# A helical minibinder against plethodontid modulating factor

The starting design is a 94-residue helical minibinder set against plethodontid modulating factor, a protein from Plethodontinae salamanders.

Target: MRSTALLIVLVALFSTGEALRCYELDGTIVECEPGNDDICMYFNDGAEEFRRCGMRGECEDIDAIMKTDSTTFQCCSDDLCNA

Starting binder: GISKVILFYLKMMPTKEELRRMRRRGKKGEEEEFVEEMLREFLREMGEDQEKYRDLVEGYKKEDKEAFLKEFEKIESPEVKHFLTLILGFFAKL

Backbone model:
């Protein structure tokens, strides 16, 4: 039978499973660190491809510079969305 | 071009944990020296003359906002301007 302490530990373990996951630059999957886990990033200019976790503010800054070129740079917030 | 700026930014930024450790140590000027190093590496990649930016860097390191903004507005290279914007924007959000 589960104790209250065991239930708390299990809830904590399952809560950590809710962290955003993204692909990284070498195609591996990482669980994003707190504070760098708002979004996944994808970059592809036809010559270079890059992926990582990021902050929403980074996306906003890059989007302001790129001005709507969504084919080169994209941010997304669903699990593993930057494949 | 702008895609090179973004790629360089994405590849060169330290992890958030590395930046938090830098701030936790609280060494005077460590964050500013990091930004200076990133700019130096970017300027080298772009083939830019680093002496053109000496006053900009000096203003940043001394926390002289007025001097920094004057030099920032003088920057002719849109790539350098955008790179600085991304780097400083990142630190402002920590």
């Amino acid at each position: 039978m589960r104790s209250t302490a065991l239930l708390i530990v299990l809830v904590a373990l399952f809560s950590t499973g809710e962290a955003l996951r993204c692909y990284e630059l070498d195609g591996t999957i990482v669980e994003c660190e707190p504070g760098n886990d708002d979004i996944c990033m994808y970059f592809n200019d036809g010559a270079e491809e890059f992926r990582r976790c990021g902050m929403r503010g980074e996306c906003e800054d890059i989007d302001a510079i790129m001005k709507t070129d969504s084919t080169t740079f994209q941010c997304c917030s669903d699990d593993l969305c930057n494949a | 071009g702008i895609s090179k700026v973004i790629l360089f930014y994405l590849k060169m930024m330290p992890t958030k944990e590395e930046l938090r450790r830098m701030r936790r140590r609280g060494k005077k000027g460590e964050e500013e020296e990091f930004v200076e190093e990133m700019l130096r590496e970017f300027l080298r990649e772009m083939g830019e003359d680093q002496e053109k930016y000496r006053d900009l860097v000096e203003g940043y390191k001394k926390e002289d906002k007025e001097a920094f903004l004057k030099e920032f507005e003088k920057i002719e290279s849109p790539e350098v301007k955008h790179f600085l914007t991304l780097i400083l924007g990142f630190f402002a959000k920590l």

The structures and binding outcomes here are all predictions, with no experimental measurement behind them.

Binder helix 1 lays I6, L7 and L10 across a hydrophobic patch formed by the target's M41, F43, F50, I62 and F73. Binder helix 6 runs along a target helix, with L86 against D61, I62 and I65, and K93 in a salt bridge with D61. Binder helix 2 sits beside the target loop from E33 to N36.

Each variant mutates the incumbent, the best binder so far, and is compared with it.

## Helix 1 and its flanking helices

When you put L7E, L10V and K93N into the binder, predicted affinity falls sharply. No reliable bound structure emerges, so only the old contacts can guide us. L7 lay against the target's F43, E48 and F50, where glutamate would bring like charges together. Valine shortens the side chain in the hydrophobic patch, and asparagine cannot keep the salt bridge to target D61. Any of these could contribute.

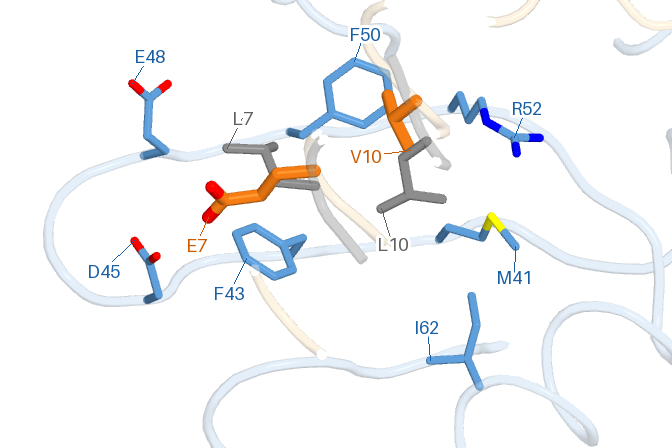
L10V and L7E laid onto the earlier pose near target M41, F43, E48 and F50, with old side chains gray, new ones orange and target residues blue. Only one of the repeated predictions is pictured each time, with dashes for its possible hydrogen bonds; a bond that most other predictions lack is treated as absent in the text.

R20H is probably indistinguishable from the incumbent in predicted affinity. In helix 2, R20 only grazes the target's G35, and histidine makes no lasting contact, so there seems little to lose in this pose. The starting design stays.

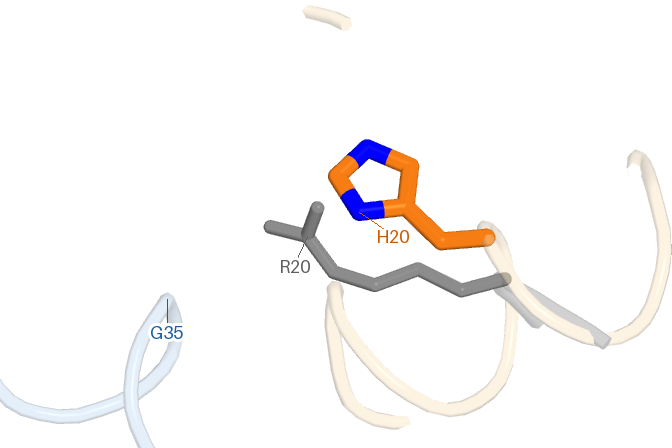
R20H near target G35.

With R24E and F90Y, predicted affinity rises. Binder position 24, in helix 2, has no steady target contact either way. In helix 6, tyrosine keeps phenylalanine's contacts with target M55 and E58, adding a hydroxyl that may suit this partly polar surface. Elsewhere, binder M13 meets target R52, K16 meets target E33, and R23 hydrogen-bonds to the backbone of target P34. Neither mutation can be credited alone, and both carry forward.

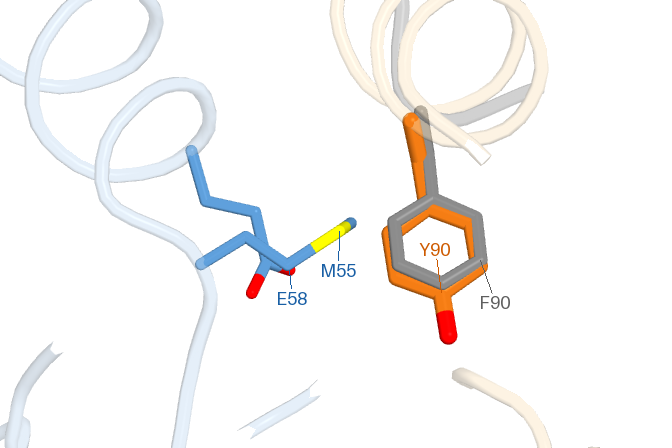
F90Y beside target M55 and E58.

## Helix 2 and the edges of the interface

If you make L7F and K16R, predicted binding goes down. Phenylalanine touches the same target residues as leucine, while arginine at the start of helix 2 leaves target E33 for G35 and N36. Binder S3 gains a hydrogen bond to target D45, but K11 loses its salt bridge to target E48 and R23 its bond to P34. The bulkier side chains may disturb their neighbors.

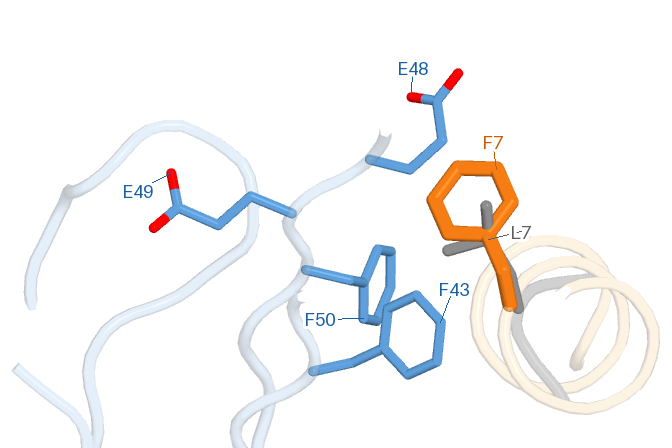
L7F against target F43, E48 and F50.

When you put K16T into the incumbent, predicted affinity rises. Lysine rested against target E33. Threonine instead hydrogen-bonds to target E24 through both backbone and side chain, and touches V30. Binder L19 and R20 now reach target E33, although L7, Y9 and L86 each give up some packing. A short side chain with a hydroxyl appears to anchor this end of the helix. This single mutation is kept.

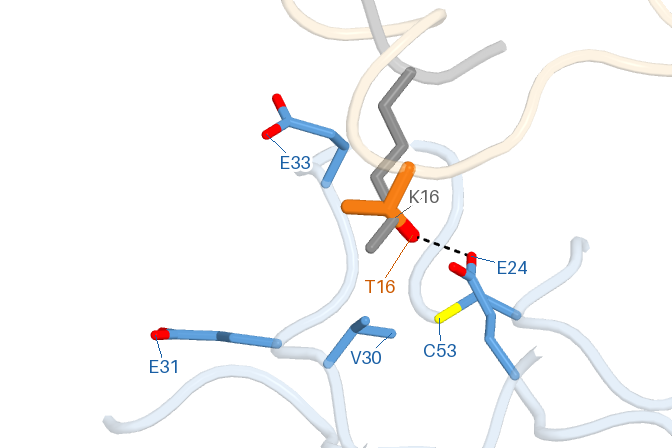
K16T with target E24, V30 and E33.

The pair T16I and K93Q is predicted to bind more loosely than the incumbent. Isoleucine has no hydroxyl, and it trades the bonds to target E24 for contact with N36. Glutamine hydrogen-bonds to the backbone of target E58 but lacks the charge for the D61 salt bridge. Binder E17 also comes close to the like-charged target E33. Either lost polar anchor could explain the decline.

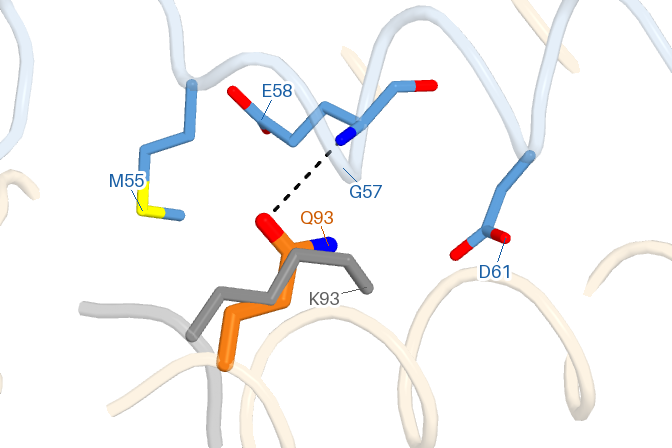
K93Q among target M55, G57, E58 and D61.

With Y90S, K93R and L94I at the binder's C-terminal end, predicted affinity falls. Arginine preserves the salt bridge to target D61 and adds a hydrogen bond to the backbone of G57. However, serine and isoleucine both lose hold of target M55, and the distant T16 loses its bonds to target E24. Keeping the charge seems insufficient when the surrounding packing goes.

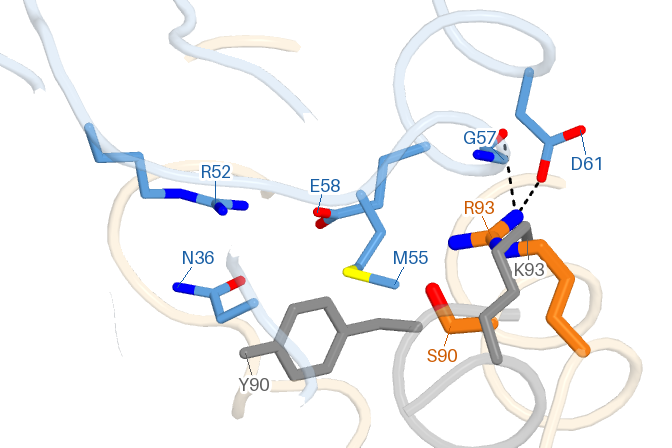
K93R and Y90S near target M55, G57, E58 and D61.

## The hydrophobic patch and the loop after helix 1

If you make L10P, M13E and R20N, predicted binding drops steeply. The complex cannot be modelled with confidence. Proline removes leucine's bulk from the patch and tends to break helices. Glutamate replaces a loop methionine that leaned on target R52, and asparagine cannot sustain the salt bridge that R20 now makes with target E33.

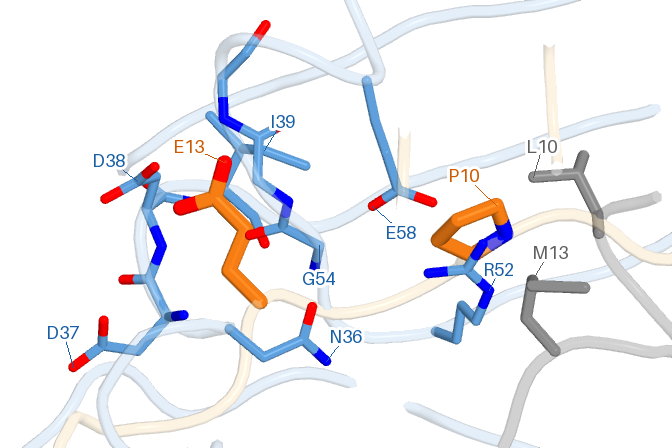
L10P and M13E laid onto the earlier pose, with target R52, M55 and E58.

When you put L7R, L10M and G29E into the binder, predicted affinity rises. Arginine lies along target F43 and F50 while forming salt bridges with D45 and E48, a good match for an aromatic patch with an acidic rim. Flexible methionine keeps target M41, F43 and F50, exchanging F73 for R52. The binder backbone at 10, 13 and 14 now hydrogen-bonds to target R52, though K11 loses its salt bridge. Position 29, in helix 3, stays off the interface. All three mutations carry forward, their separate effects unknown.

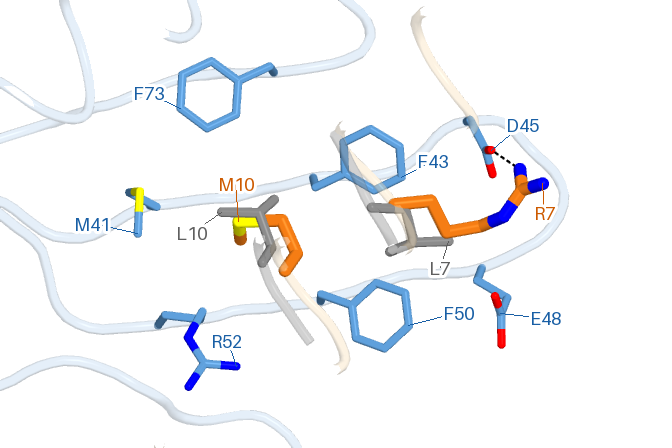
L10M and L7R with target M41, F43, D45, E48, F50 and R52.

M10I together with T16K is predicted to be far looser than the incumbent. The pose shifts. Isoleucine reaches target R52 and F73 but leaves M41, F43 and F50, perhaps because it branches so near the backbone. Lysine abandons target E24 for G35 and M55, and binder M13 and P14 lose their bonds to target R52. Reverting position 16 plausibly shares the blame.

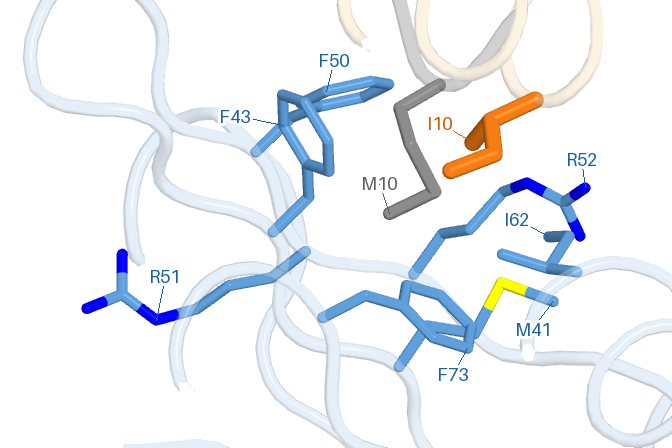
M10I among target M41, F43, F50, R52 and F73.

With Y9G, K11R and T16V, predicted affinity falls a long way. No dependable pose is found. Glycine removes a tyrosine that hydrogen-bonded to target E58 and covered I62, and may loosen helix 1. Valine has threonine's shape without the hydroxyl that engaged target E24. Arginine is a milder replacement for the lysine beside target F50, but its effect cannot be separated.

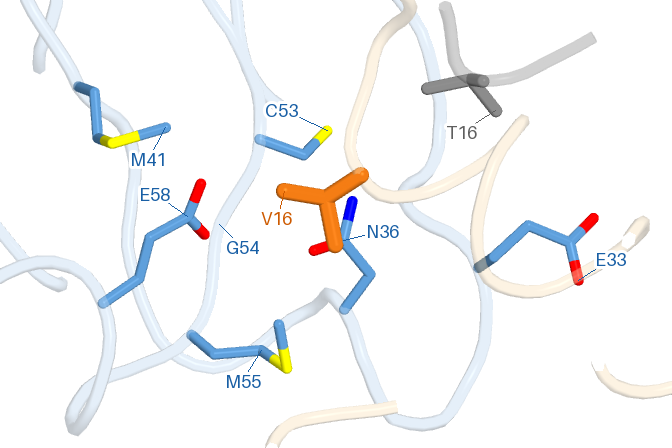
T16V laid onto the earlier pose, with target E33, N36, C53 and M55.

## Helix 6 and the acidic rim

If you make T15V and L86I, predicted binding goes down sharply. The binder's placement becomes uncertain. T15, in the loop before helix 2, only brushed target E24, L25 and R52, whereas L86 fitted against target D61, I62 and I65. Isoleucine's different branching may spoil that fit, or valine may unsettle the loop.

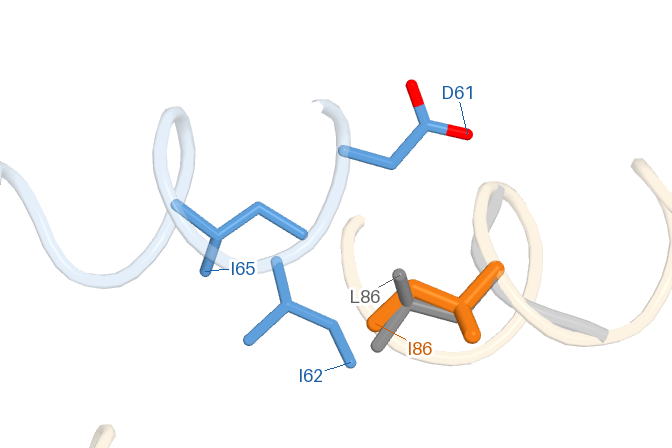
L86I laid onto the earlier pose beside target D61, I62 and I65.

When you put R7E and L86F into the binder, predicted affinity falls heavily. No trustworthy pose remains. Glutamate would face target D45 and E48 with repulsion where arginine made salt bridges, and phenylalanine may crowd the target helix. Both variants containing E7 fare badly, though neither isolates it.

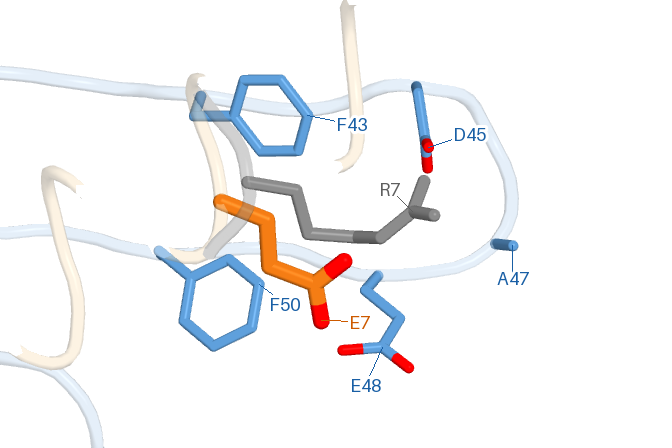
R7E laid onto the earlier pose near target F43, D45, E48 and F50.

S3Y with T15N is predicted to bind about as well as the incumbent. Early in helix 1, serine hardly reached target F43 and D45. Tyrosine extends to target M66 and T72 and hydrogen-bonds to D69, while asparagine remains as peripheral as T15. The added contacts bring no clear gain, and the incumbent stays.

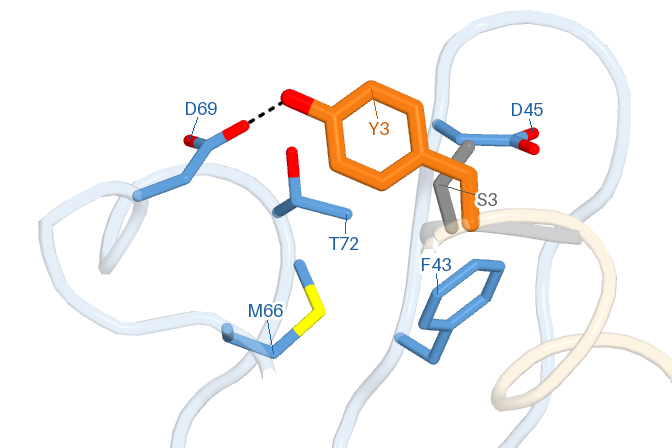
S3Y with target F43, D45, M66, D69 and T72.

## Side chains around the target's strands

With S3A, R7I and R23D, predicted affinity falls steeply. Alanine gives up only a faint contact. Isoleucine retains target F43 and F50 but loses the salt bridges to D45 and E48. In helix 2, aspartate forfeits arginine's salt bridge to target E33 and its hydrogen bond to the P34 backbone. Removing positive charge at both acidic sites is the likeliest cause.

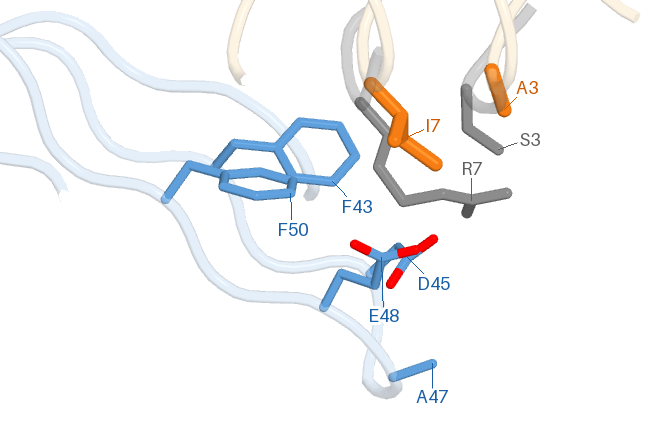
R7I and S3A near target F43, D45, E48 and F50.

If you make M10L, M13P and E73D, predicted binding goes far down. The model offers no convincing complex. Leucine served at position 10 in earlier incumbents, and binder position 73, in helix 5, had no steady target contact. Suspicion therefore falls on proline, which constrains the loop and lacks a backbone NH just where M13 hydrogen-bonded to target R52.

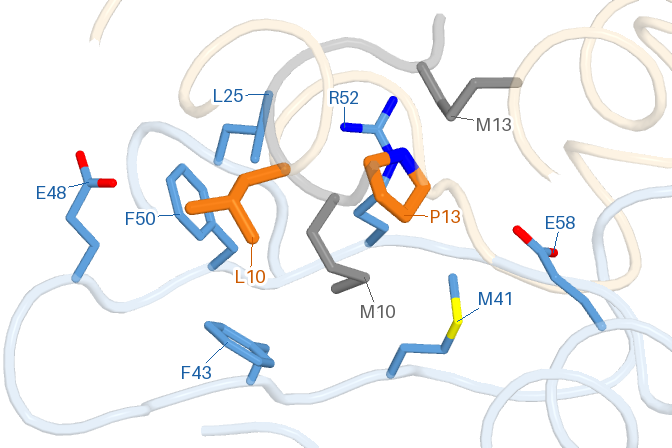
M10L and M13P laid onto the earlier pose near target M41, F43, F50 and R52.

When you put K11T and F72K into the binder, predicted affinity rises. In helix 1, lysine rested on target F50, whereas threonine only skims L25 and F50. Binder position 72, in helix 5, makes no steady target contact before or after. Binder L94 gains target N36, while R7 loses packing against target F43 and E48. These contacts do not explain the improvement. Both mutations are kept.

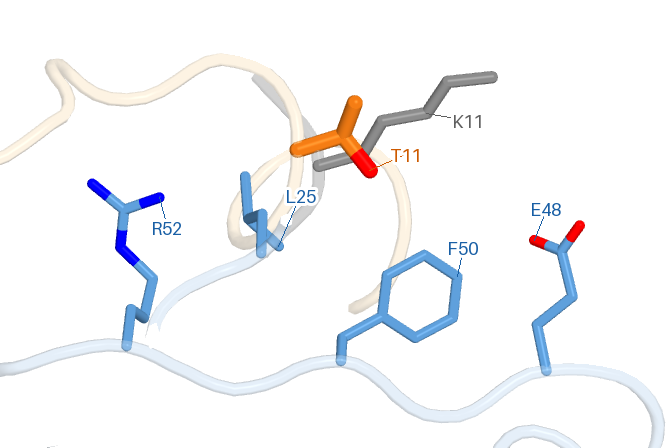
K11T near target L25, E48, F50 and R52.

## What the target asks of a binder

The best design overall carries L7R, L10M, K11T, K16T, R24E, G29E, F72K and F90Y. It has a confidently modelled interface and is predicted to bind far better than the start.

Final binder: GISKVIRFYMTMMPTTEELRRMRERGKKEEEEEFVEEMLREFLREMGEDQEKYRDLVEGYKKEDKEAFLKEKEKIESPEVKHFLTLILGYFAKL

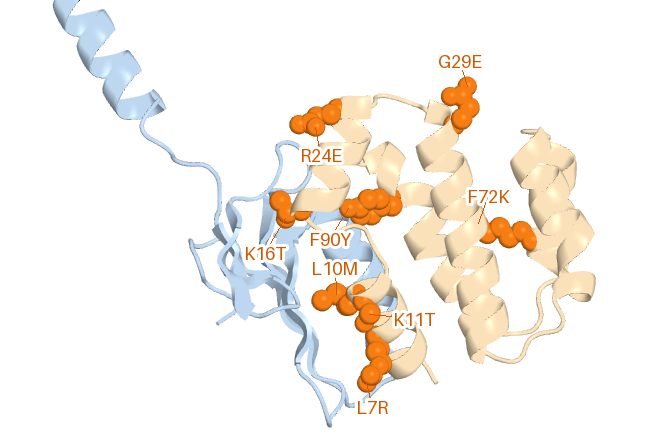
The whole final complex, with the target pale blue, the binder pale orange and side chains that differ from the start shown as orange spheres.

The predictions favor a hydrophobic center: binder I6 against target F43, I62 and M66, methionine or leucine at 10 over M41, F43 and F50, and L86 against the target helix. Tyrosine at 9 reaches target E58 and I62, and an aromatic ring at 90 covers M55.

Around this center, they favor positive side chains facing the target's acids, with R7 at D45, R20 and R23 at E33, and K93 at D61. Threonine at 16, which bonds to target E24, is the one improvement traced to a single mutation. The binder loop at 13 and 14 should keep its backbone available to target R52.

The warnings come from combined mutations and are less certain. The predictions disfavor acids at 7 or 23, proline at 10 or 13, valine or isoleucine at 10, replacing L86, shrinking the aromatic residues at 9 or 90, and losing the hydroxyl at 16.